Mutating a nanobody against a head-tail joining protein

An aspartate sat at the end of a strand in the target, a head-tail joining protein from Rhodanobacteraceae, with the starting nanobody's CDR2 loop gathered around it. From there the site spread across neighbouring strands and onto a helical stretch of leucines, phenylalanines and acidic residues.

Target sequence: MTTAAPEFNALDDELFGEFAEQCSIVRGTDAPVITRCLVDDGAQTLGQHGRIIGNKRVLTFIKSEWSPARADQITVRGAMRKVDEILIDDGYTVQAVMHG

Starting nanobody: QVQLQESGGGLVQPGGSLRLSCAASGSDFIIYFAGWYRQAPGKQREPVAISLSGGTAYYAEPVKGRFTISRDNAQNKVYLQMNSLKPEDTAVYYCWLLPLGGSRLSWGQGTQVTVSS

Structure prediction before any mutation:
Amino acid sequence: MTTAAPEFNALDDELFGEFAEQCSIVRGTDAPVITRCLVDDGAQTLGQHGRIIGNKRVLTFIKSEWSPARADQITVRGAMRKVDEILIDDGYTVQAVMHG
Amino acid sequence: QVQLQESGGGLVQPGGSLRLSCAASGSDFIIYFAGWYRQAPGKQREPVAISLSGGTAYYAEPVKGRFTISRDNAQNKVYLQMNSLKPEDTAVYYCWLLPLGGSRLSWGQGTQVTVSS
Repeated sequence: MTTAAPEFNALDDELFGEFAEQCSIVRGTDAPVITRCLVDDGAQTLGQHGRIIGNKRVLTFIKSEWSPARADQITVRGAMRKVDEILIDDGYTVQAVMHG
Repeated sequence: QVQLQESGGGLVQPGGSLRLSCAASGSDFIIYFAGWYRQAPGKQREPVAISLSGGTAYYAEPVKGRFTISRDNAQNKVYLQMNSLKPEDTAVYYCWLLPLGGSRLSWGQGTQVTVSS
């Protein structure tokens, strides 16, 4: 029996449906996009190798809904910040570190 | 695949407390996201809490202020402290996690929480 990727994507939808916050994204001169993300303003920012890299805002997106890129302007919780770098992309979700 | 085992459930009176634990085993890994779901008989599973990599937690509205998720990344353990329990909290509780590196999620067997007089 093989577990299909759609079952894992449905789980992501359940989590985001319950917890994600609305955000607005501007990329270059494109029309603004409204989507959803998880916001992590925690005390420790965990890097790709499990090492603490500081205390930065990290946003998590479902990749099929939005795949963030450097310099995307993202407004959430009333504040706009630009994407600094892509922290993690596991094929299902993407995590972006925001400029402070 | 990561193997999960939930524990700490039981029978408790309304207003009581329980602390659920989730032990993760398998290959070496680092927990990135962790969370808890629950499923009452005849109902769909629903998210309860999620802990993001930086320590931010989200809680479903029915449990806000009563439940606290925490984790111990060094021991690959995740906890759910449940206070002020209500009959509506009766369910099987499952933990889940997303390891760093994008490994697929798996469910454990769950732990039963029953809140009744």

All structures and binding effects described here were computed, and none was measured. Residues are numbered sequentially along each chain, not by an antibody scheme, which makes that aspartate the target's D40. At each step, a script mutated the best design so far, called the incumbent.

Step 1. L100F enlarged a CDR3 leucine that rested against the target's Q48 and H49. The mutation had no appreciable effect on predicted binding and was not kept. The phenylalanine lay against target I88 instead. Elsewhere, binder Y37 gained a hydrogen bond to target D12 while binder R45 lost its salt bridge to target E14, so gains and losses may have cancelled.

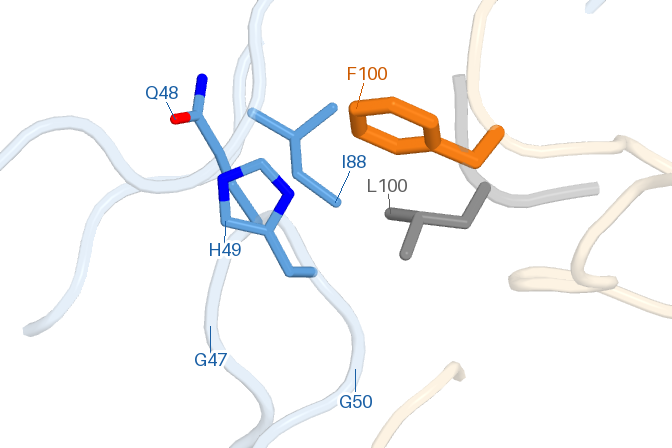
L100F, with the old side chain in gray, the new one in orange, and target residues including Q48, H49 and I88 in blue. Only one of the repeated predictions is pictured each time, with dashes for its possible hydrogen bonds; the text counts only contacts that most of the models share.

Step 2. F33I replaced a CDR1 phenylalanine that leaned on target T60. After the mutation, modelled affinity was about level with that of the incumbent, which stayed. The isoleucine only grazed target Q95, suggesting that the ring's contact with T60 had contributed little.

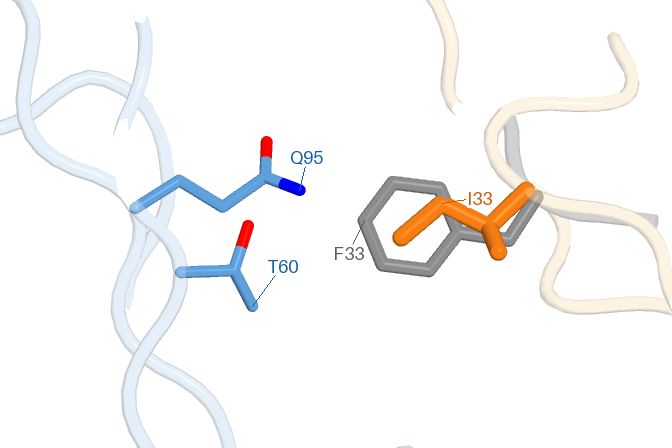
F33I beside target residues T60 and Q95.

Step 3. Y32F removed the hydroxyl from a CDR1 tyrosine that touched target L46, I88 and Q95 and hydrogen-bonded to Q95. The prediction read: probably a far worse binder. The phenylalanine kept only its packing against Q95, and CDR2 lost contacts with target L38, L46 and A43. The hydroxyl may have held the ring in a position that also helped seat the neighbouring loop.

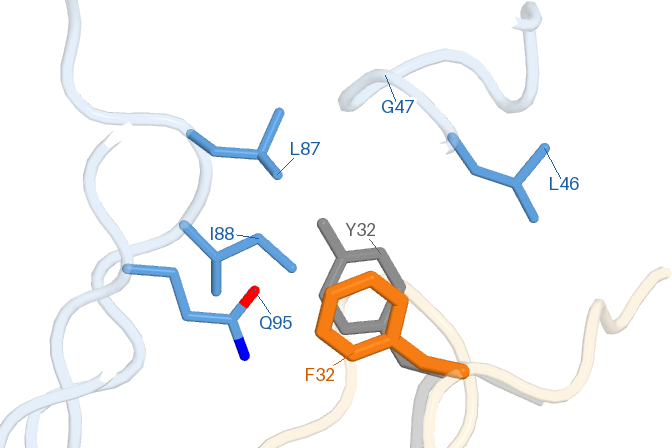
Y32F with target residues L46, I88 and Q95.

Step 4. L52R put arginine in place of a CDR2 leucine lying against target L38 and D40. It was predicted to weaken binding greatly. The variant could not be placed reliably on the target, leaving no new contacts to interpret. Arginine can pair with aspartate, but this spot plausibly had no room for a long, charged side chain.

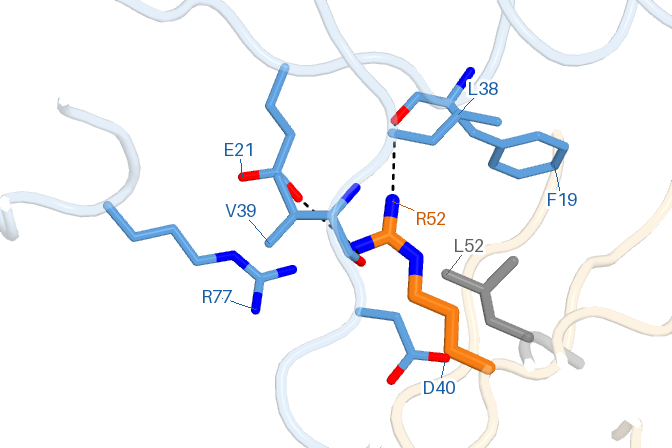
L52R near target residues F19, E21, L38 and D40.

Step 5. Y32M exchanged the tyrosine touching target L46, I88 and Q95 for a flexible methionine. Afterwards, the binder showed a loss in computed affinity relative to the incumbent. Methionine touched only I88 and, like phenylalanine, made no hydrogen bond to Q95, which may account for both losses. The milder penalty could reflect the CDR2 contacts surviving this time.

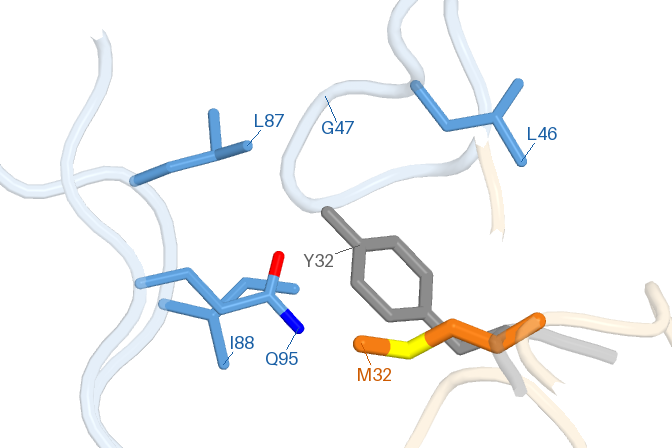
Y32M with target residues L46, I88 and Q95.

Step 6. L52Q swapped the leucine on target L38 and D40 for a neutral, polar glutamine. The computed verdict was a probably much weaker binder. Glutamine stayed against D40 and hydrogen-bonded to the backbone of target V39, but it left L38. The whole pose shifted, and binder Y32 lost its contact with target I88 and its bond to Q95. Together with L52R, this suggested that hydrophobic packing here helped position the nanobody.

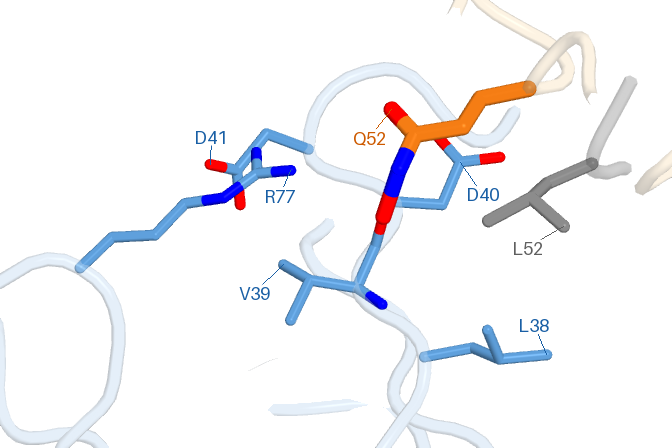
L52Q alongside target residues L38, V39 and D40.

Step 7. S53N+W96F changed a CDR2 serine, which touched target L46 and bonded to D40 through its backbone, and a CDR3 tryptophan resting on target L15. The pair improved predicted binding and became the incumbent. N53 kept the serine's contacts and added a hydrogen bond to the backbone of target L46, while F96 reached both L11 and L15 on the target helix. The added bond or the smaller ring's fit could have helped, but neither mutation was tried alone.

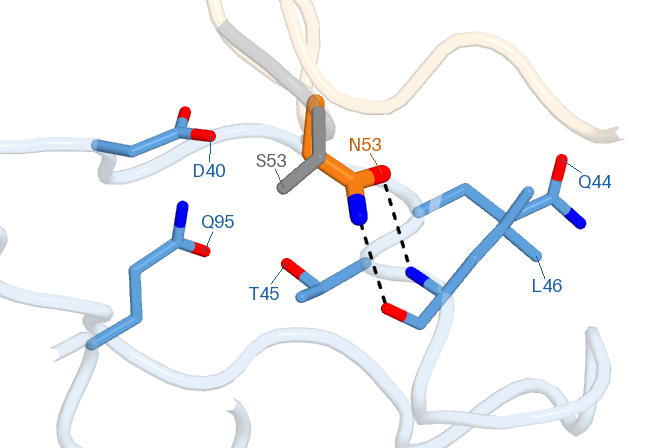
S53N among target residues D40, L46 and Q95.

Step 8. G54D+L100Q replaced a CDR2 glycine whose backbone bonded to target D40 and A43, along with the CDR3 leucine then touching target Q48 and I88. After these mutations, modelled affinity fell far below the incumbent's, and no dependable pose emerged. An aspartate so near target D40 might have been repelled or might have distorted the turn, though a share for L100Q could not be excluded.

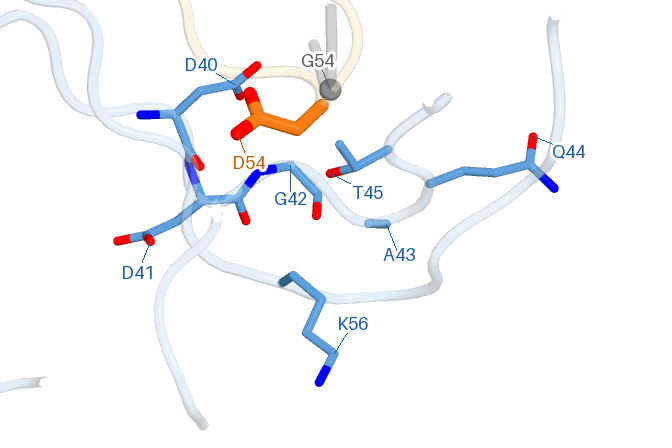
G54D, with the variant laid onto the earlier design's pose near target residues D40, G42 and A43.

Step 9. G102E added a glutamate side chain to a CDR3 glycine that only brushed target D90. The prediction marked it as probably neutral, and the incumbent stayed. The glutamate found no lasting partner on the target, and contacts elsewhere were both gained and lost. It may simply have faced solvent, where a charge costs little.

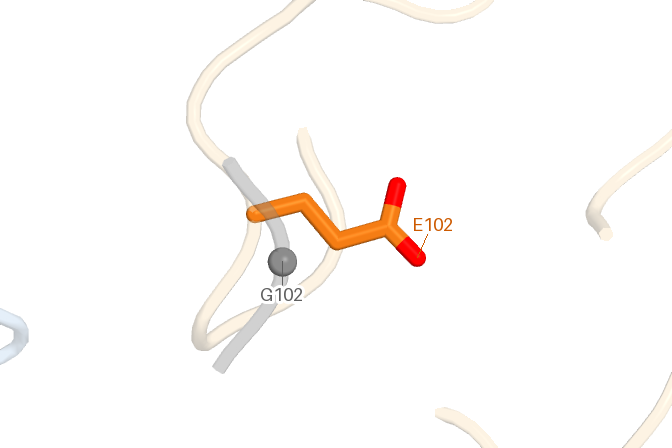
G102E, with the old binder laid onto the new pose and no target residue close enough to draw.

Step 10. P99Y replaced a CDR3 proline that had no consistent contact with the target. It strengthened predicted binding and joined S53N+W96F in the incumbent. The tyrosine made no consistent contact either, but binder R104 gained salt bridges to target D12 and D90 and packed against Y92. Since proline restricts the backbone, replacing it may have let the loop present that arginine better.

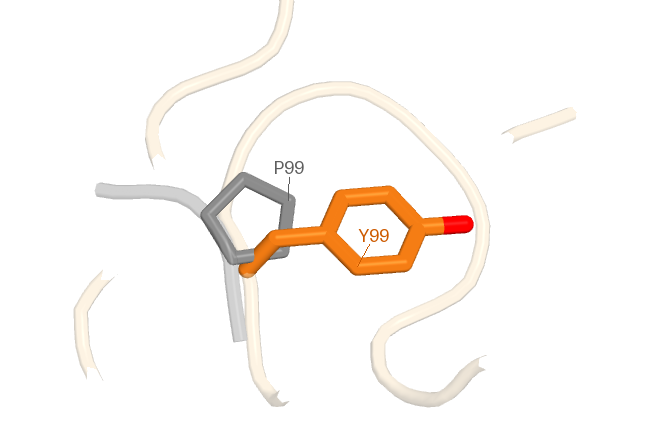
P99Y, with no target residue close enough to draw.

Step 11. I50V trimmed a carbon from a CDR2 isoleucine lying against target F19. Afterwards, the binder roughly matched the incumbent in computed affinity, and isoleucine was retained. Valine still reached F19, so a slightly smaller hydrophobic side chain apparently sufficed.

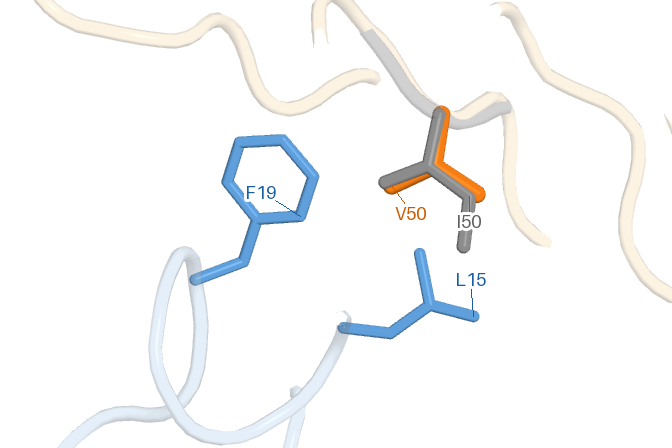
I50V beside target residues L15 and F19.

Step 12. F96V shrank the CDR3 phenylalanine spanning target L11 and L15. The prediction read: probably a worse binder. Valine had no stable contact with the target, and the contacts of binder Y32 and F33 rearranged. It was likely too short to reach the helix, which both tryptophan and phenylalanine had touched.

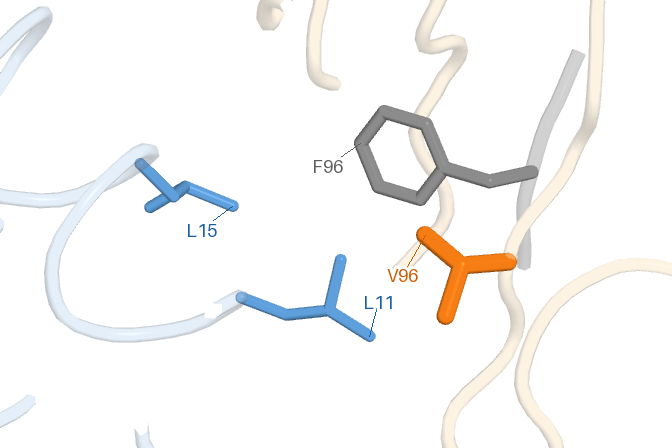
F96V with target residues L11 and L15.

Step 13. T56V exchanged a hydroxyl for a methyl in CDR2. The threonine had nestled against target D40, hydrogen-bonding to it through both backbone and side chain, and had also bonded to the backbone of target D41 and G42. The mutation weakened predicted binding. Valine touched D40 and D41 but made none of those bonds. Because the two side chains have nearly the same shape, the missing hydroxyl was the likely cause.

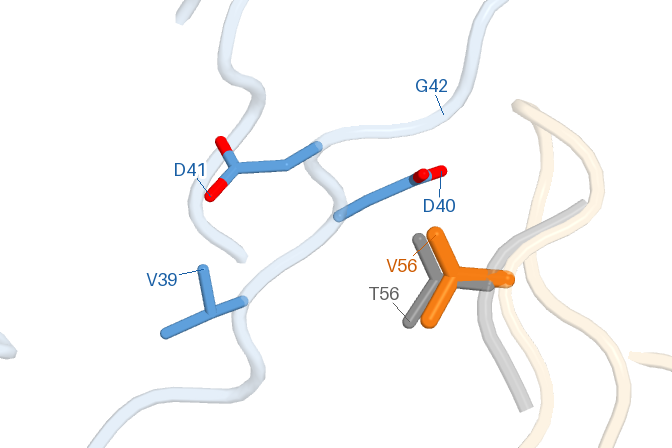
T56V alongside target residues V39, D40, D41 and G42.

Step 14. G54H placed a histidine at the glycine whose backbone bonded to target D40 and A43. After the mutation, expected affinity dropped below the incumbent's. Histidine kept the bond to D40 and pressed against D40, G42 and A43, but the backbone bond to A43 disappeared, as did binder R104's salt bridges. Glycine can adopt backbone angles that strain other residues, and this turn may have depended on that freedom.

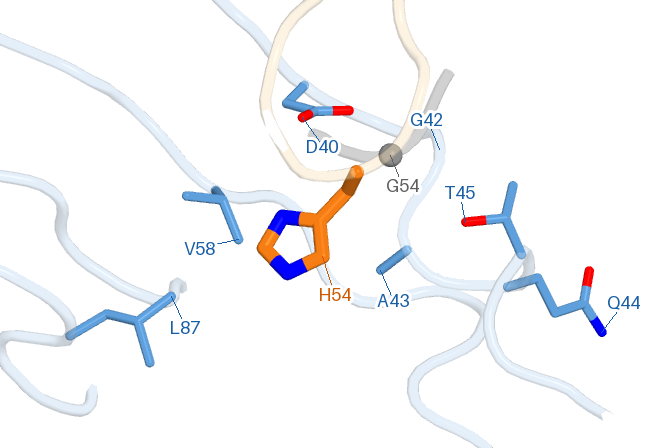
G54H near target residues D40, G42 and A43.

Step 15. G55D+Y58H altered two CDR2 residues. The glycine had skimmed target D40, while the tyrosine had covered target F19 and L38 and hydrogen-bonded to E21 and the backbone of V39. The computed verdict was a probably weaker binder. H58 kept F19 and the V39 bond but lost L38 and E21, and D55 only grazed target G42 and A43. Histidine's shorter reach or the new negative charge near an acidic loop could have been responsible.

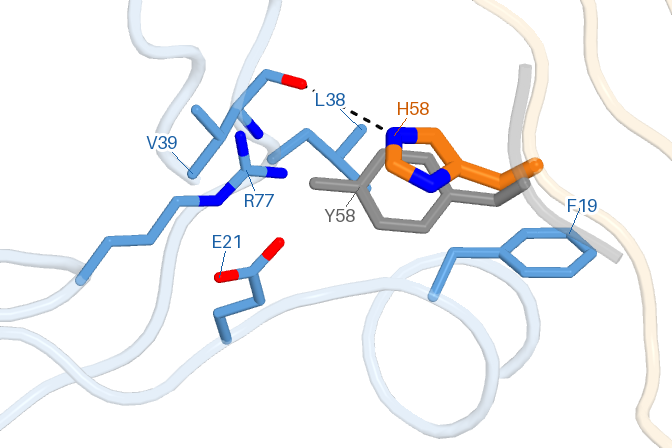
Y58H among target residues F19, E21, L38 and V39.

Step 16. I50T put a polar threonine in place of the isoleucine on target F19. It was predicted to weaken binding. Threonine still touched F19, so the contacts alone did not explain the loss. Since the similarly sized valine had been tolerated, the cost may have come from burying a hydroxyl against a hydrophobic surface.

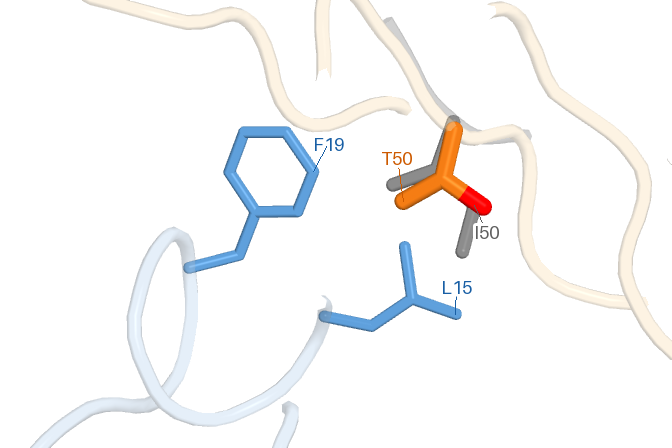
I50T beside target residues L15 and F19.

Step 17. Y32D+R104S removed the CDR1 tyrosine, by then touching target I88 and bonded to D90, and the CDR3 arginine that lay against target F8, D90 and Y92 with salt bridges to D12 and D90. After the pair, the binder lost modelled affinity relative to the incumbent. D32 scarcely reached I88 and S104 had no lasting contact, although binder I30 and L100 found new ones. Either mutation could have hurt, as each gave up packing and made the binder more negative opposite an acidic surface.

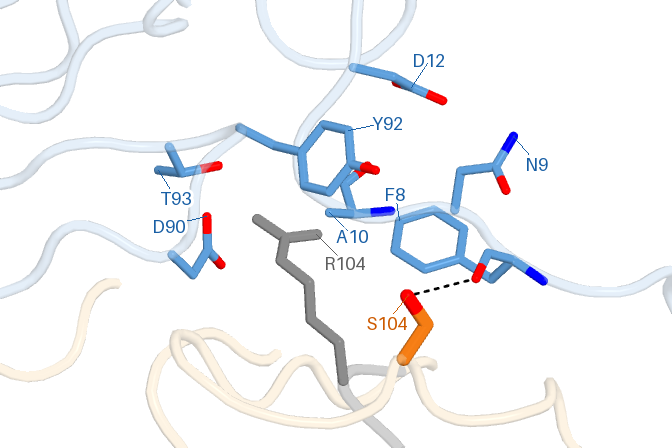
R104S with target residues F8, D12, D90 and Y92.

Step 18. L98R introduced an arginine at a CDR3 leucine that touched target L11. The prediction marked it as probably a better binder, and it became the incumbent. R98 kept L11, added target F8 and formed salt bridges with target D12 and D90. Binder R104 gave up its bridge to D12, and binder Y32 moved its hydrogen bond from target D90 to T93. Arginine likely suited this spot because its hydrocarbon stem could pack against the helix while its charged tip met the aspartates.

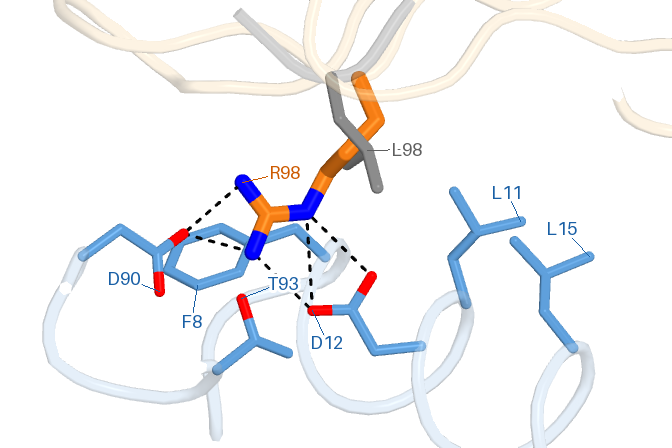
L98R among target residues F8, L11, D12 and D90.

The best design overall carried S53N+W96F+L98R+P99Y. It was predicted to bind far better than the starting nanobody, and its interface was modelled with confidence.

Final nanobody: QVQLQESGGGLVQPGGSLRLSCAASGSDFIIYFAGWYRQAPGKQREPVAISLNGGTAYYAEPVKGRFTISRDNAQNKVYLQMNSLKPEDTAVYYCFLRYLGGSRLSWGQGTQVTVSS

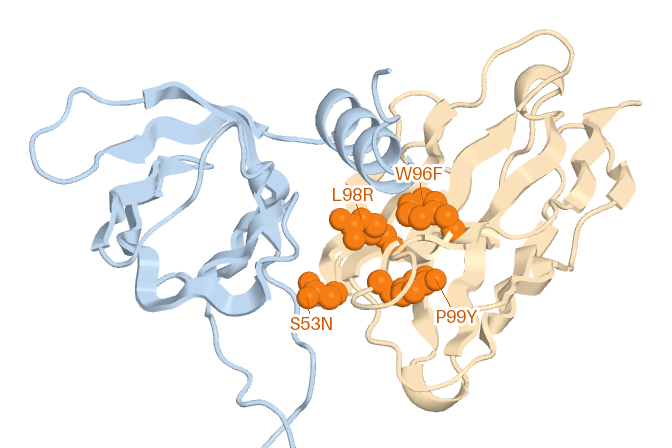
The final complex, with the target in pale blue, the binder in pale orange, and the side chains that differ from the start as orange spheres.

Around the target's D40, the predictions favored a closely fitted CDR2: a leucine at binder position 52 to cover target L38, a glycine at 54 for the turn, and a threonine at 56 to hydrogen-bond with D40 and the loop beyond it. Binder N53 and Y58 also made hydrogen bonds in the final model, though neither position was tested alone. In CDR1, the predictions favored tyrosine at 32, with its ring on target I88 and its hydroxyl available to a nearby polar partner.

Along the target helix, they favored hydrophobic cover, with an aromatic ring at binder position 96 over target L11 and L15, and isoleucine or valine at 50 against target F19. Framework residues Y37, R45, P47 and W107 also met this helix but were never varied. The target's D12 and D90 were best served by CDR3 arginine, directly at 98 and apparently at 104, where tyrosine in place of proline at 99 may have helped it reach. Binder positions 33, 100 and 102 each tolerated the single mutation tried there.

The changes to avoid, by these predictions, were polar side chains at 50 or 52, a replacement for glycine at 54, loss of the hydroxyl at 32 or 56, and a short side chain at 96. Even on this acidic target, the value of a positive charge depended on its position: the same leucine-to-arginine mutation was strongly disfavored at 52 and favored at 98, where it kept the old packing and also reached the aspartates.